Designing a nanobody against a DUF433 protein

The target is a DUF433 domain-containing protein from Cyanophyceae, possibly a single domain of it. The site is mostly helical, with a few loop residues, and mixes nonpolar, polar and charged side chains.

Target sequence: MTLTLDLPPELEQYLTKEASQHGLSVEAMTLKLLAKVLHQATDPAFPNVVYRQGASGQPVPVVAGTGIRVQTLAIALHQWGLTKEQLAEEYSLSIPQIEDALAFYAANQVEIEGAMVLEAAIEASHA

Starting nanobody: QVQLVESGGGLVQAGGSLRLSCAASGSSFIINGEGWYRQAPGKQRELVATIFRRGTILYADSVKGRFTISRDNAKNTVYLQMNSLKPEDTAVYYCRHYIETPYGVREYWGQGTQVTVSS

Co-folded model of the target and the binder:
Amino acid sequence: MTLTLDLPPELEQYLTKEASQHGLSVEAMTLKLLAKVLHQATDPAFPNVVYRQGASGQPVPVVAGTGIRVQTLAIALHQWGLTKEQLAEEYSLSIPQIEDALAFYAANQVEIEGAMVLEAAIEASHA
Amino acid sequence: QVQLVESGGGLVQAGGSLRLSCAASGSSFIINGEGWYRQAPGKQRELVATIFRRGTILYADSVKGRFTISRDNAKNTVYLQMNSLKPEDTAVYYCRHYIETPYGVREYWGQGTQVTVSS
């Protein structure tokens, strides 16, 4: 399916800037943003990872079919010393789900950590 | 915001026992994991014991069989029972919590409590 849009100048400037910052075409950046809003899988390499809307209003990567954040698993493994097998038991997930989440985290670490900082700032403003 | 309050540290003779407590307070959070780390003078902070939401427990090899982690979910409090204490257990002990709020995943540290084991 092909979709053609006449973009307002402000939106065209925003999409061009975002695409450049991500090393993507404007078309690819637009599809990425739509996938985030629609809570679709963002990368075929990680079929077990989708986005959902968090309390901040920001898209949050989670294990598909669950509410478990990718960062929850990554921190538990990297900072708290759980093995993949212990994560599977603790969170009731399969090893493939955990491997997708950890690989997604590694491939998207800058984006995920940036979102964590933004969410922390938003949370602090609600204290 | 979540606040952690540790208690139970002090001076004890080798072979003795202490019980550390760490209470978590605040609004709108889920505890994913909680536990204890320690830092001796001139050393890196190290894991002592953790307990996760569904009951996964981890201990450092140096404390297995001597220390027991437990929790009281009604009070949001985690405990560390330290038996058969040795001078090498002397350190500042830090409560650590791994928490999820509606706004994201957070890690919190307590202020620390001194444990000193005399020979």

Computation, not measurement, supplies every structure here and every verdict on whether a change strengthens, weakens or preserves binding. Numbering is sequential along each chain, with no antibody scheme. Changed residues belong to the binder, and the partners they touch belong to the target. Each mutant is built on, and compared with, the best design so far.

We begin with p.Gly55Lys in CDR2 and p.Gly104Asn in CDR3. Gly55 only grazes Glu90, and Gly104 grazes Arg69 and Gln71. The mutant is predicted to be affinity-enhancing, and both changes are kept. Lys55 forms a salt bridge with Glu89 and a backbone hydrogen bond to Glu90, while Asn104 hydrogen-bonds to the Met116 backbone. Either new side chain could help by reaching partners that glycine cannot.

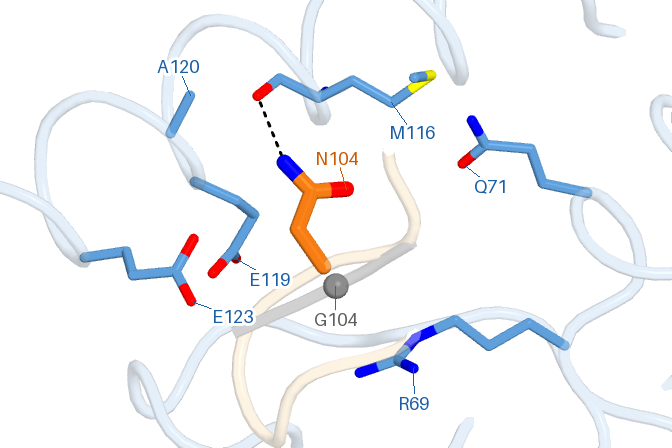
p.Gly104Asn near target Gln71 and Met116, with the old side chain gray, the new one orange and target residues blue. Only one of the repeated predictions is pictured each time, with dashes for its possible hydrogen bonds; the text goes by what most predictions agree on, which may be fewer bonds.

Next come p.Gly33Leu in CDR1, where glycine skims Trp80, and p.Thr101Pro, where threonine hydrogen-bonds to Glu123 and, through its backbone, to Arg69. The predicted takeaway is that binding deteriorates sharply. No reliable pose emerges. Proline lacks threonine's hydroxyl and leucine needs more room than glycine, so either may be responsible.

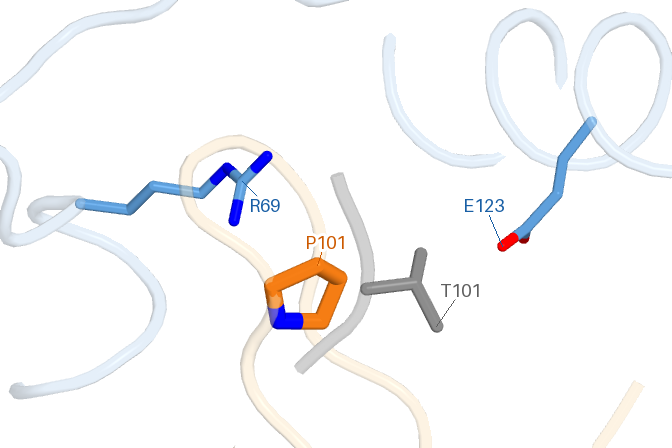
p.Thr101Pro laid onto the earlier design's pose, with target Arg69 and Glu123.

Now take p.Lys55Pro and p.Glu107Phe. Lys55 engages Glu89 and Glu90, and Glu107 hydrogen-bonds to Trp80. Following these changes, the nanobody is expected to bind far more weakly. Pro55 hardly reaches Glu90, and Phe107 lies against Ile75 and Trp80. The added nonpolar contact apparently cannot repay the lost polar bonds.

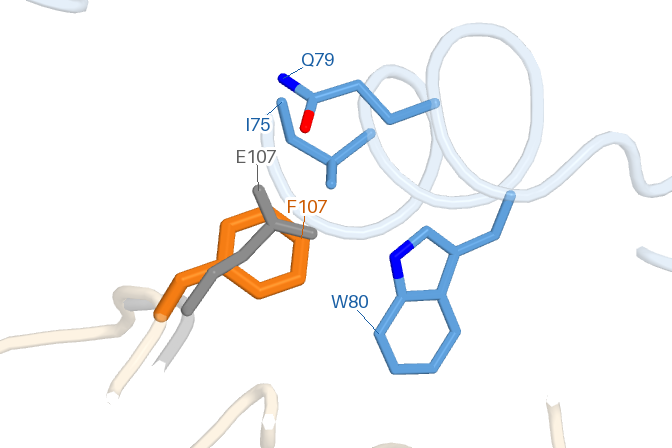
p.Glu107Phe with target Ile75, Gln79 and Trp80.

Consider p.Arg53Gln with p.Asn104Gly. Arg53 rests on Glu90 and Tyr91 and bonds to the Glu90 backbone, while Asn104 bonds to Met116. Placed in the best design so far, the pair shifts predicted binding unfavorably. Gln53 makes only a backbone hydrogen bond to Glu90, and Gly104 merely brushes Arg69. Both positions lose contact, so either could explain the drop.

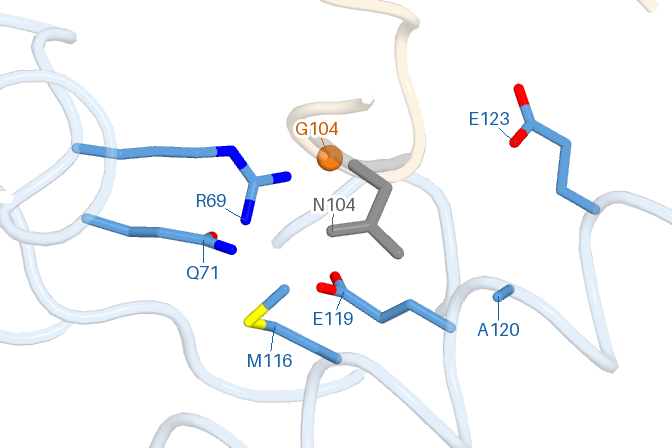
p.Asn104Gly near target Arg69, Gln71 and Met116.

The change p.Tyr98Met replaces a ring that touches Thr72, Ile75 and Trp80 and hydrogen-bonds to the backbone of Gln71 and Thr72. The modeled complex suggests tighter binding, and Met98 is carried forward. It nestles against Ile75, Ala76 and Trp80, while binder Asn104 gains contact with Glu119 and binder Val105 with Ile75. A flexible nonpolar chain probably fits this hydrophobic patch well enough to outweigh the lost hydrogen bonds.

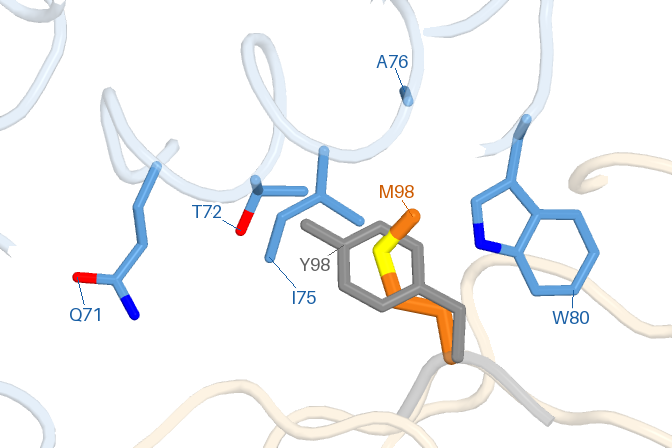
p.Tyr98Met with target Gln71, Thr72, Ile75, Ala76 and Trp80.

The next mutant combines p.Arg54Ala, p.Ile99Ala and p.Asn104Gly. Arg54 bonds to Glu90 through its backbone, Ile99 has no steady partner, and Asn104 now touches Gln71, Met116 and Glu119. What this mutant does to predicted binding is reduce it. Ala54 keeps the backbone bond and Ala99 stays clear of the target, but Gly104 loses all three partners, making it the likeliest cause.

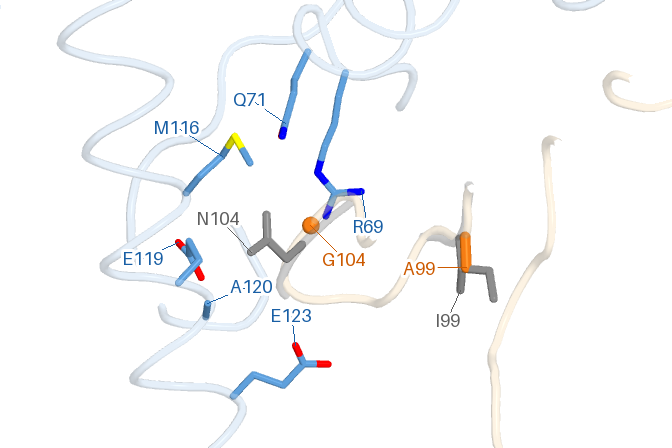
p.Asn104Gly and p.Ile99Ala, with target residues including Gln71, Met116 and Glu119.

We turn to p.Glu34Tyr, p.Tyr103Ser and p.Glu107Gln. Glu34 skims Trp80, Tyr103 lies against Ala55, Ser56, Ile122 and Glu123, and Glu107 touches Ile75 and Trp80. The mutant is predicted to be affinity-lowering. Tyr34 stays marginal, Gln107 adds a hydrogen bond to Gln79, and Ser103 offers only a hydrogen bond to Glu123. Losing the ring's broad contact is one plausible cost.

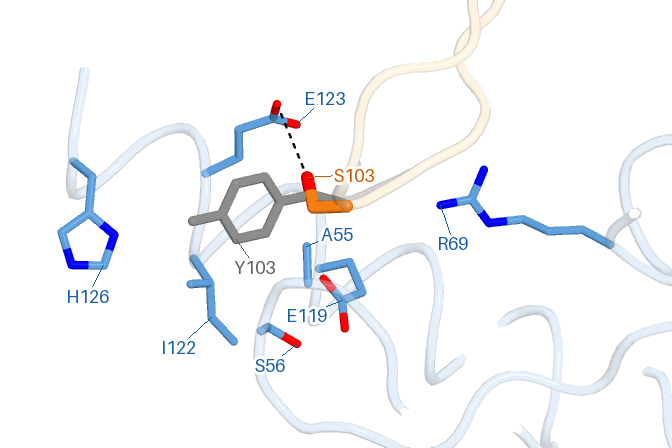
p.Tyr103Ser near target Ala55, Ser56, Ile122 and Glu123.

Now p.Arg54Ala is tested alone, at a residue whose backbone bonds to Glu90. The predicted takeaway is that binding holds about steady, and Arg54 stays. Alanine makes the same bond, which needs no particular side chain. This points to position 99 or 104 for the earlier triple mutant's loss.

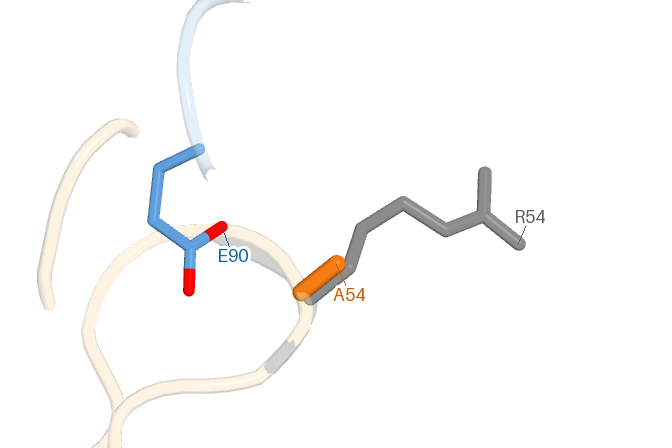
p.Arg54Ala with target Glu90.

The change p.Val105Ile enlarges a residue resting on Gln71 and Ile75. Following it, the nanobody is expected to bind more weakly. Isoleucine keeps both partners and adds Arg69, so the contacts do not explain the loss, though crowding is possible.

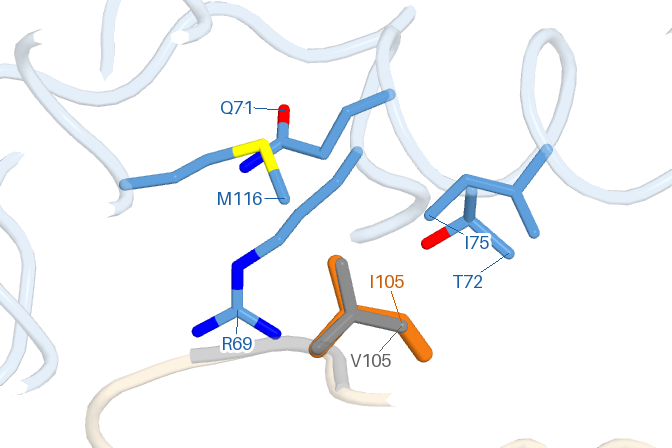
p.Val105Ile near target Arg69, Gln71 and Ile75.

With p.Glu34Ile, we alter a residue that scarcely meets Trp80. In the best design so far, it shifts predicted binding unfavorably. Isoleucine is just as peripheral, and the contacts offer no reason.

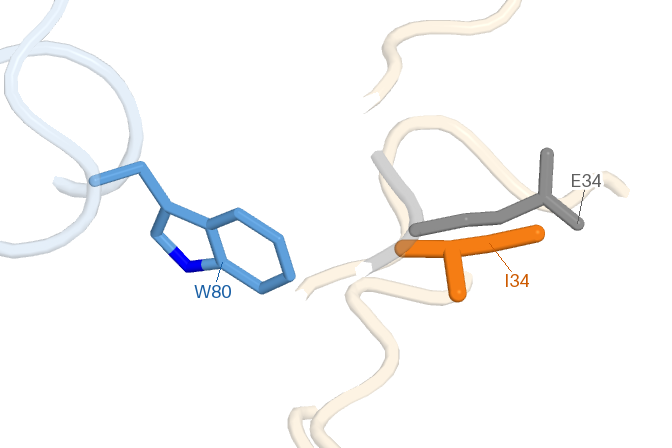
p.Glu34Ile with target Trp80.

The change p.Arg54Met returns to the residue whose backbone bonds to Glu90. The modeled complex suggests essentially unchanged binding, and Arg54 again stays. Methionine preserves the bond as alanine does, so the positive charge seems dispensable in this setting.

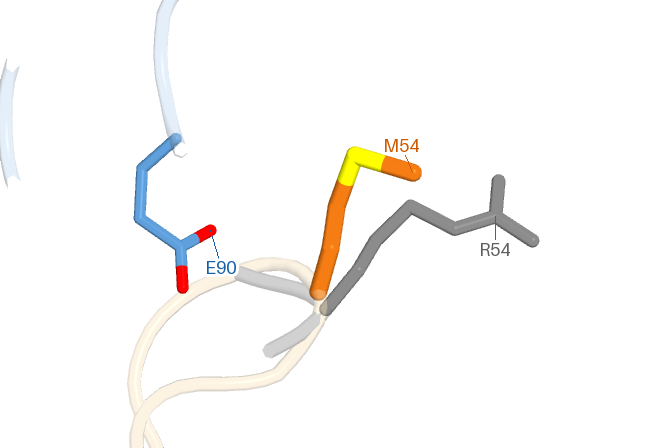
p.Arg54Met with target Glu90.

Next, p.Asn32Ser accompanies p.Asn104Gly. Asn32 hydrogen-bonds to Tyr91, and Asn104 to Gln71 and Met116. Their effect on predicted binding is to reduce it greatly. Neither replacement keeps those bonds, and binder Glu100 loses its salt bridge with Arg69. Shortening both side chains probably loosens two separate parts of the interface.

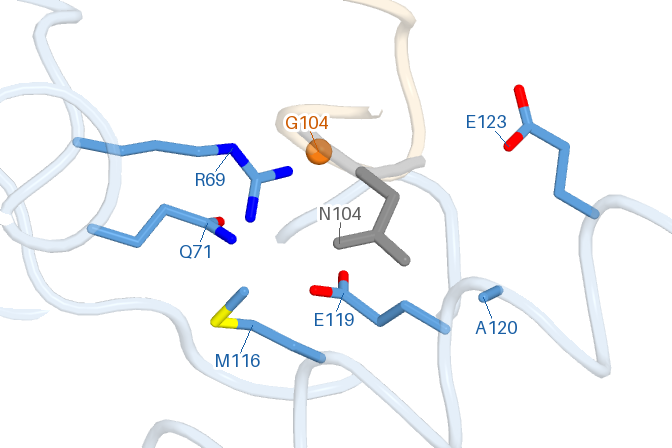
p.Asn104Gly with target residues including Arg69, Gln71, Met116 and Glu119.

Take p.Asn32Tyr with p.Lys55Gly, where Asn32 bonds to Tyr91 and the Lys55 backbone to Glu90. This mutant is predicted to be affinity-lowering. Tyr32 leans on Thr72 and Tyr91 without the hydrogen bond, and Gly55 only brushes Glu90. Either lost bond may matter.

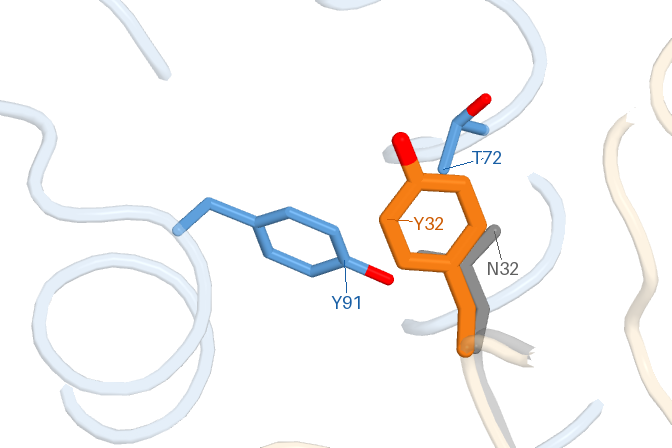
p.Asn32Tyr with target Thr72 and Tyr91.

Now come p.Asn32Glu, p.Glu34Met and p.Thr56Ile. Asn32 bonds to Tyr91, Glu34 skims Trp80, and Thr56 touches Gln86 and hydrogen-bonds to Glu90. The predicted takeaway is that binding improves, and all three are kept. Glu32 retains the Tyr91 bond and Met34 remains marginal. Ile56 gives up a side-chain hydrogen bond but spreads across Leu82, Gln86, Glu89 and Glu90, and binder Arg54 gains a salt bridge with Glu90. Broader packing may help, although no change is tested separately.

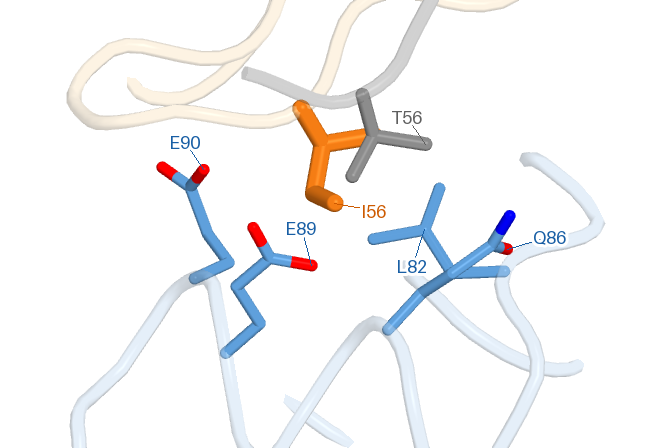
p.Thr56Ile with target Leu82, Gln86, Glu89 and Glu90.

Another mutant carries p.Gly35Pro, p.Lys55Arg and p.Thr101Leu. Gly35 grazes Trp80, Lys55 touches Glu89 and Glu90, and Thr101 bonds to Arg69 and Glu123. Following these changes, the nanobody is expected to bind far more weakly. The model finds no dependable pose. Proline may distort the backbone and leucine lacks threonine's hydroxyl, but the cause is unresolved.

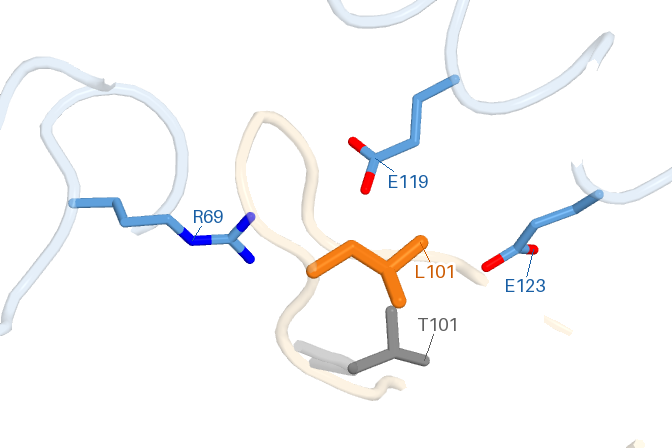
p.Thr101Leu with target Arg69, Glu119 and Glu123.

The change p.Glu100Leu replaces a residue with a salt bridge to Arg69 and a hydrogen bond to Thr72. Placed in the best design so far, it leaves predicted binding about where it was, and Glu100 stays. Leucine hardly touches either partner. Perhaps those bonds earn little against competing water, or new packing elsewhere, such as binder Val105 on Thr72, compensates.

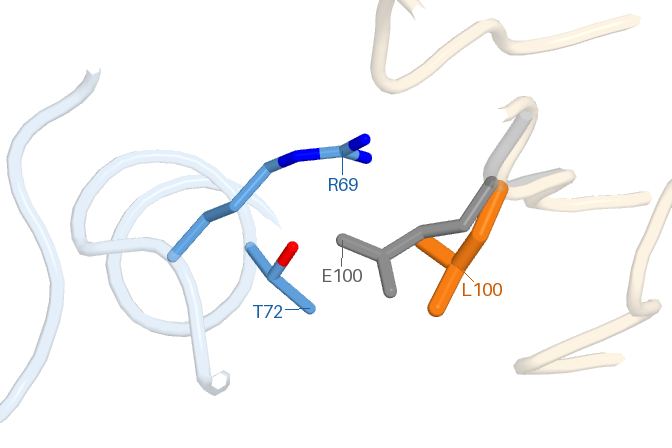
p.Glu100Leu with target Arg69 and Thr72.

Consider p.Arg53His, p.Arg96Phe and p.Tyr103Arg. The Arg53 backbone bonds to Glu90, Arg96 bonds to the Gln79 backbone and rests on Trp80, and Tyr103 spans Ala55, Ser56, Ile122 and Glu123. The modeled complex suggests much looser binding. His53 and Phe96 lose those hydrogen bonds, and binder Glu32 loses its bond to Tyr91. Arg103 gains a salt bridge with Glu119 and a hydrogen bond to Ser56, apparently too little to compensate.

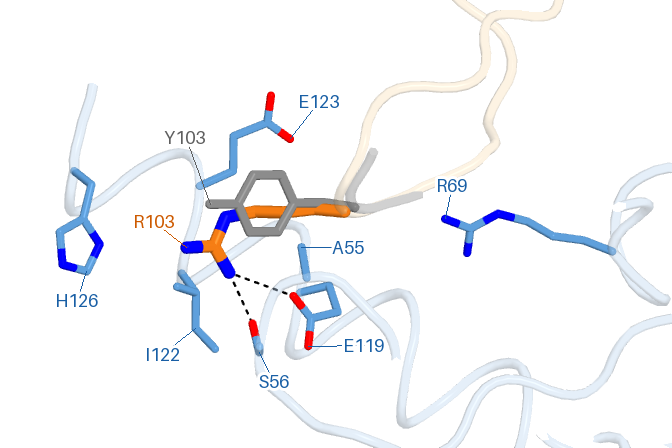
p.Tyr103Arg near target Ser56, Glu119, Ile122 and Glu123.

Now p.Gly33Leu is paired with p.Arg96Thr. Gly33 skims Trp80, and Arg96 engages Gln79 and Trp80. What the pair does to predicted binding is reduce it sharply. Both new residues touch Trp80, but the Gln79 bond disappears, and binder Phe52 and Met98 lose their contact with Trp80. The changes may disturb the packing around this tryptophan.

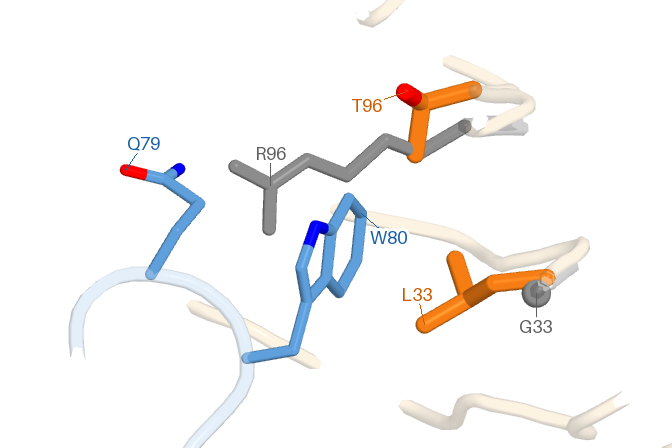
p.Arg96Thr and p.Gly33Leu with target Gln79 and Trp80.

The best design overall carries p.Asn32Glu, p.Glu34Met, p.Gly55Lys, p.Thr56Ile, p.Tyr98Met and p.Gly104Asn. It is predicted to bind far better than the start, with a confidently modeled interface.

Final nanobody: QVQLVESGGGLVQAGGSLRLSCAASGSSFIIEGMGWYRQAPGKQRELVATIFRRKIILYADSVKGRFTISRDNAKNTVYLQMNSLKPEDTAVYYCRHMIETPYNVREYWGQGTQVTVSS

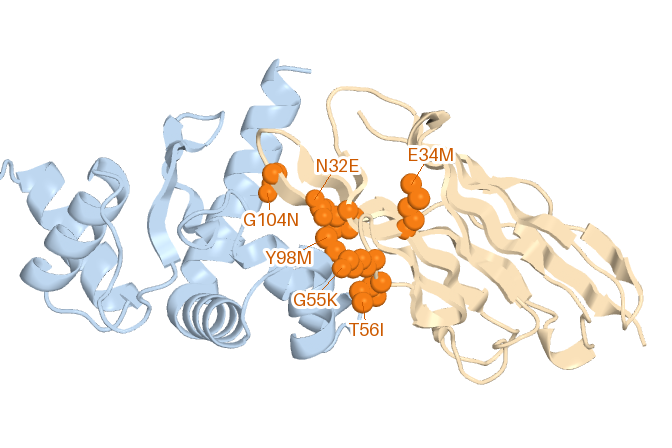
The final complex, target pale blue and binder pale orange, with side chains that differ from the start as orange spheres.

The predictions favor nonpolar cover for the target's Ile75, Ala76 and Trp80. Binder Met98 supplies it and is the only gain traced to a single change, with Phe52 alongside and Arg96 and Glu107 adding hydrogen bonds. Around the target's Glu89, Glu90 and Tyr91, they favor CDR2 backbone hydrogen bonds, lysine at binder position 55, isoleucine at 56 and a hydrogen-bonding side chain at 32. Toward the target's Met116 to Glu123, they favor binder Asn104, the hydroxyl of Thr101 and the ring of Tyr103. Most of these preferences are inferred from combined changes.

Binder positions 54 and 100 tolerate the replacements tried. The predictions disfavor isoleucine at 34 or 105 and, in the combinations tested, leucine at 33, proline at 35, 55 or 101, glycine at 104, and the loss of Arg53 or Arg96.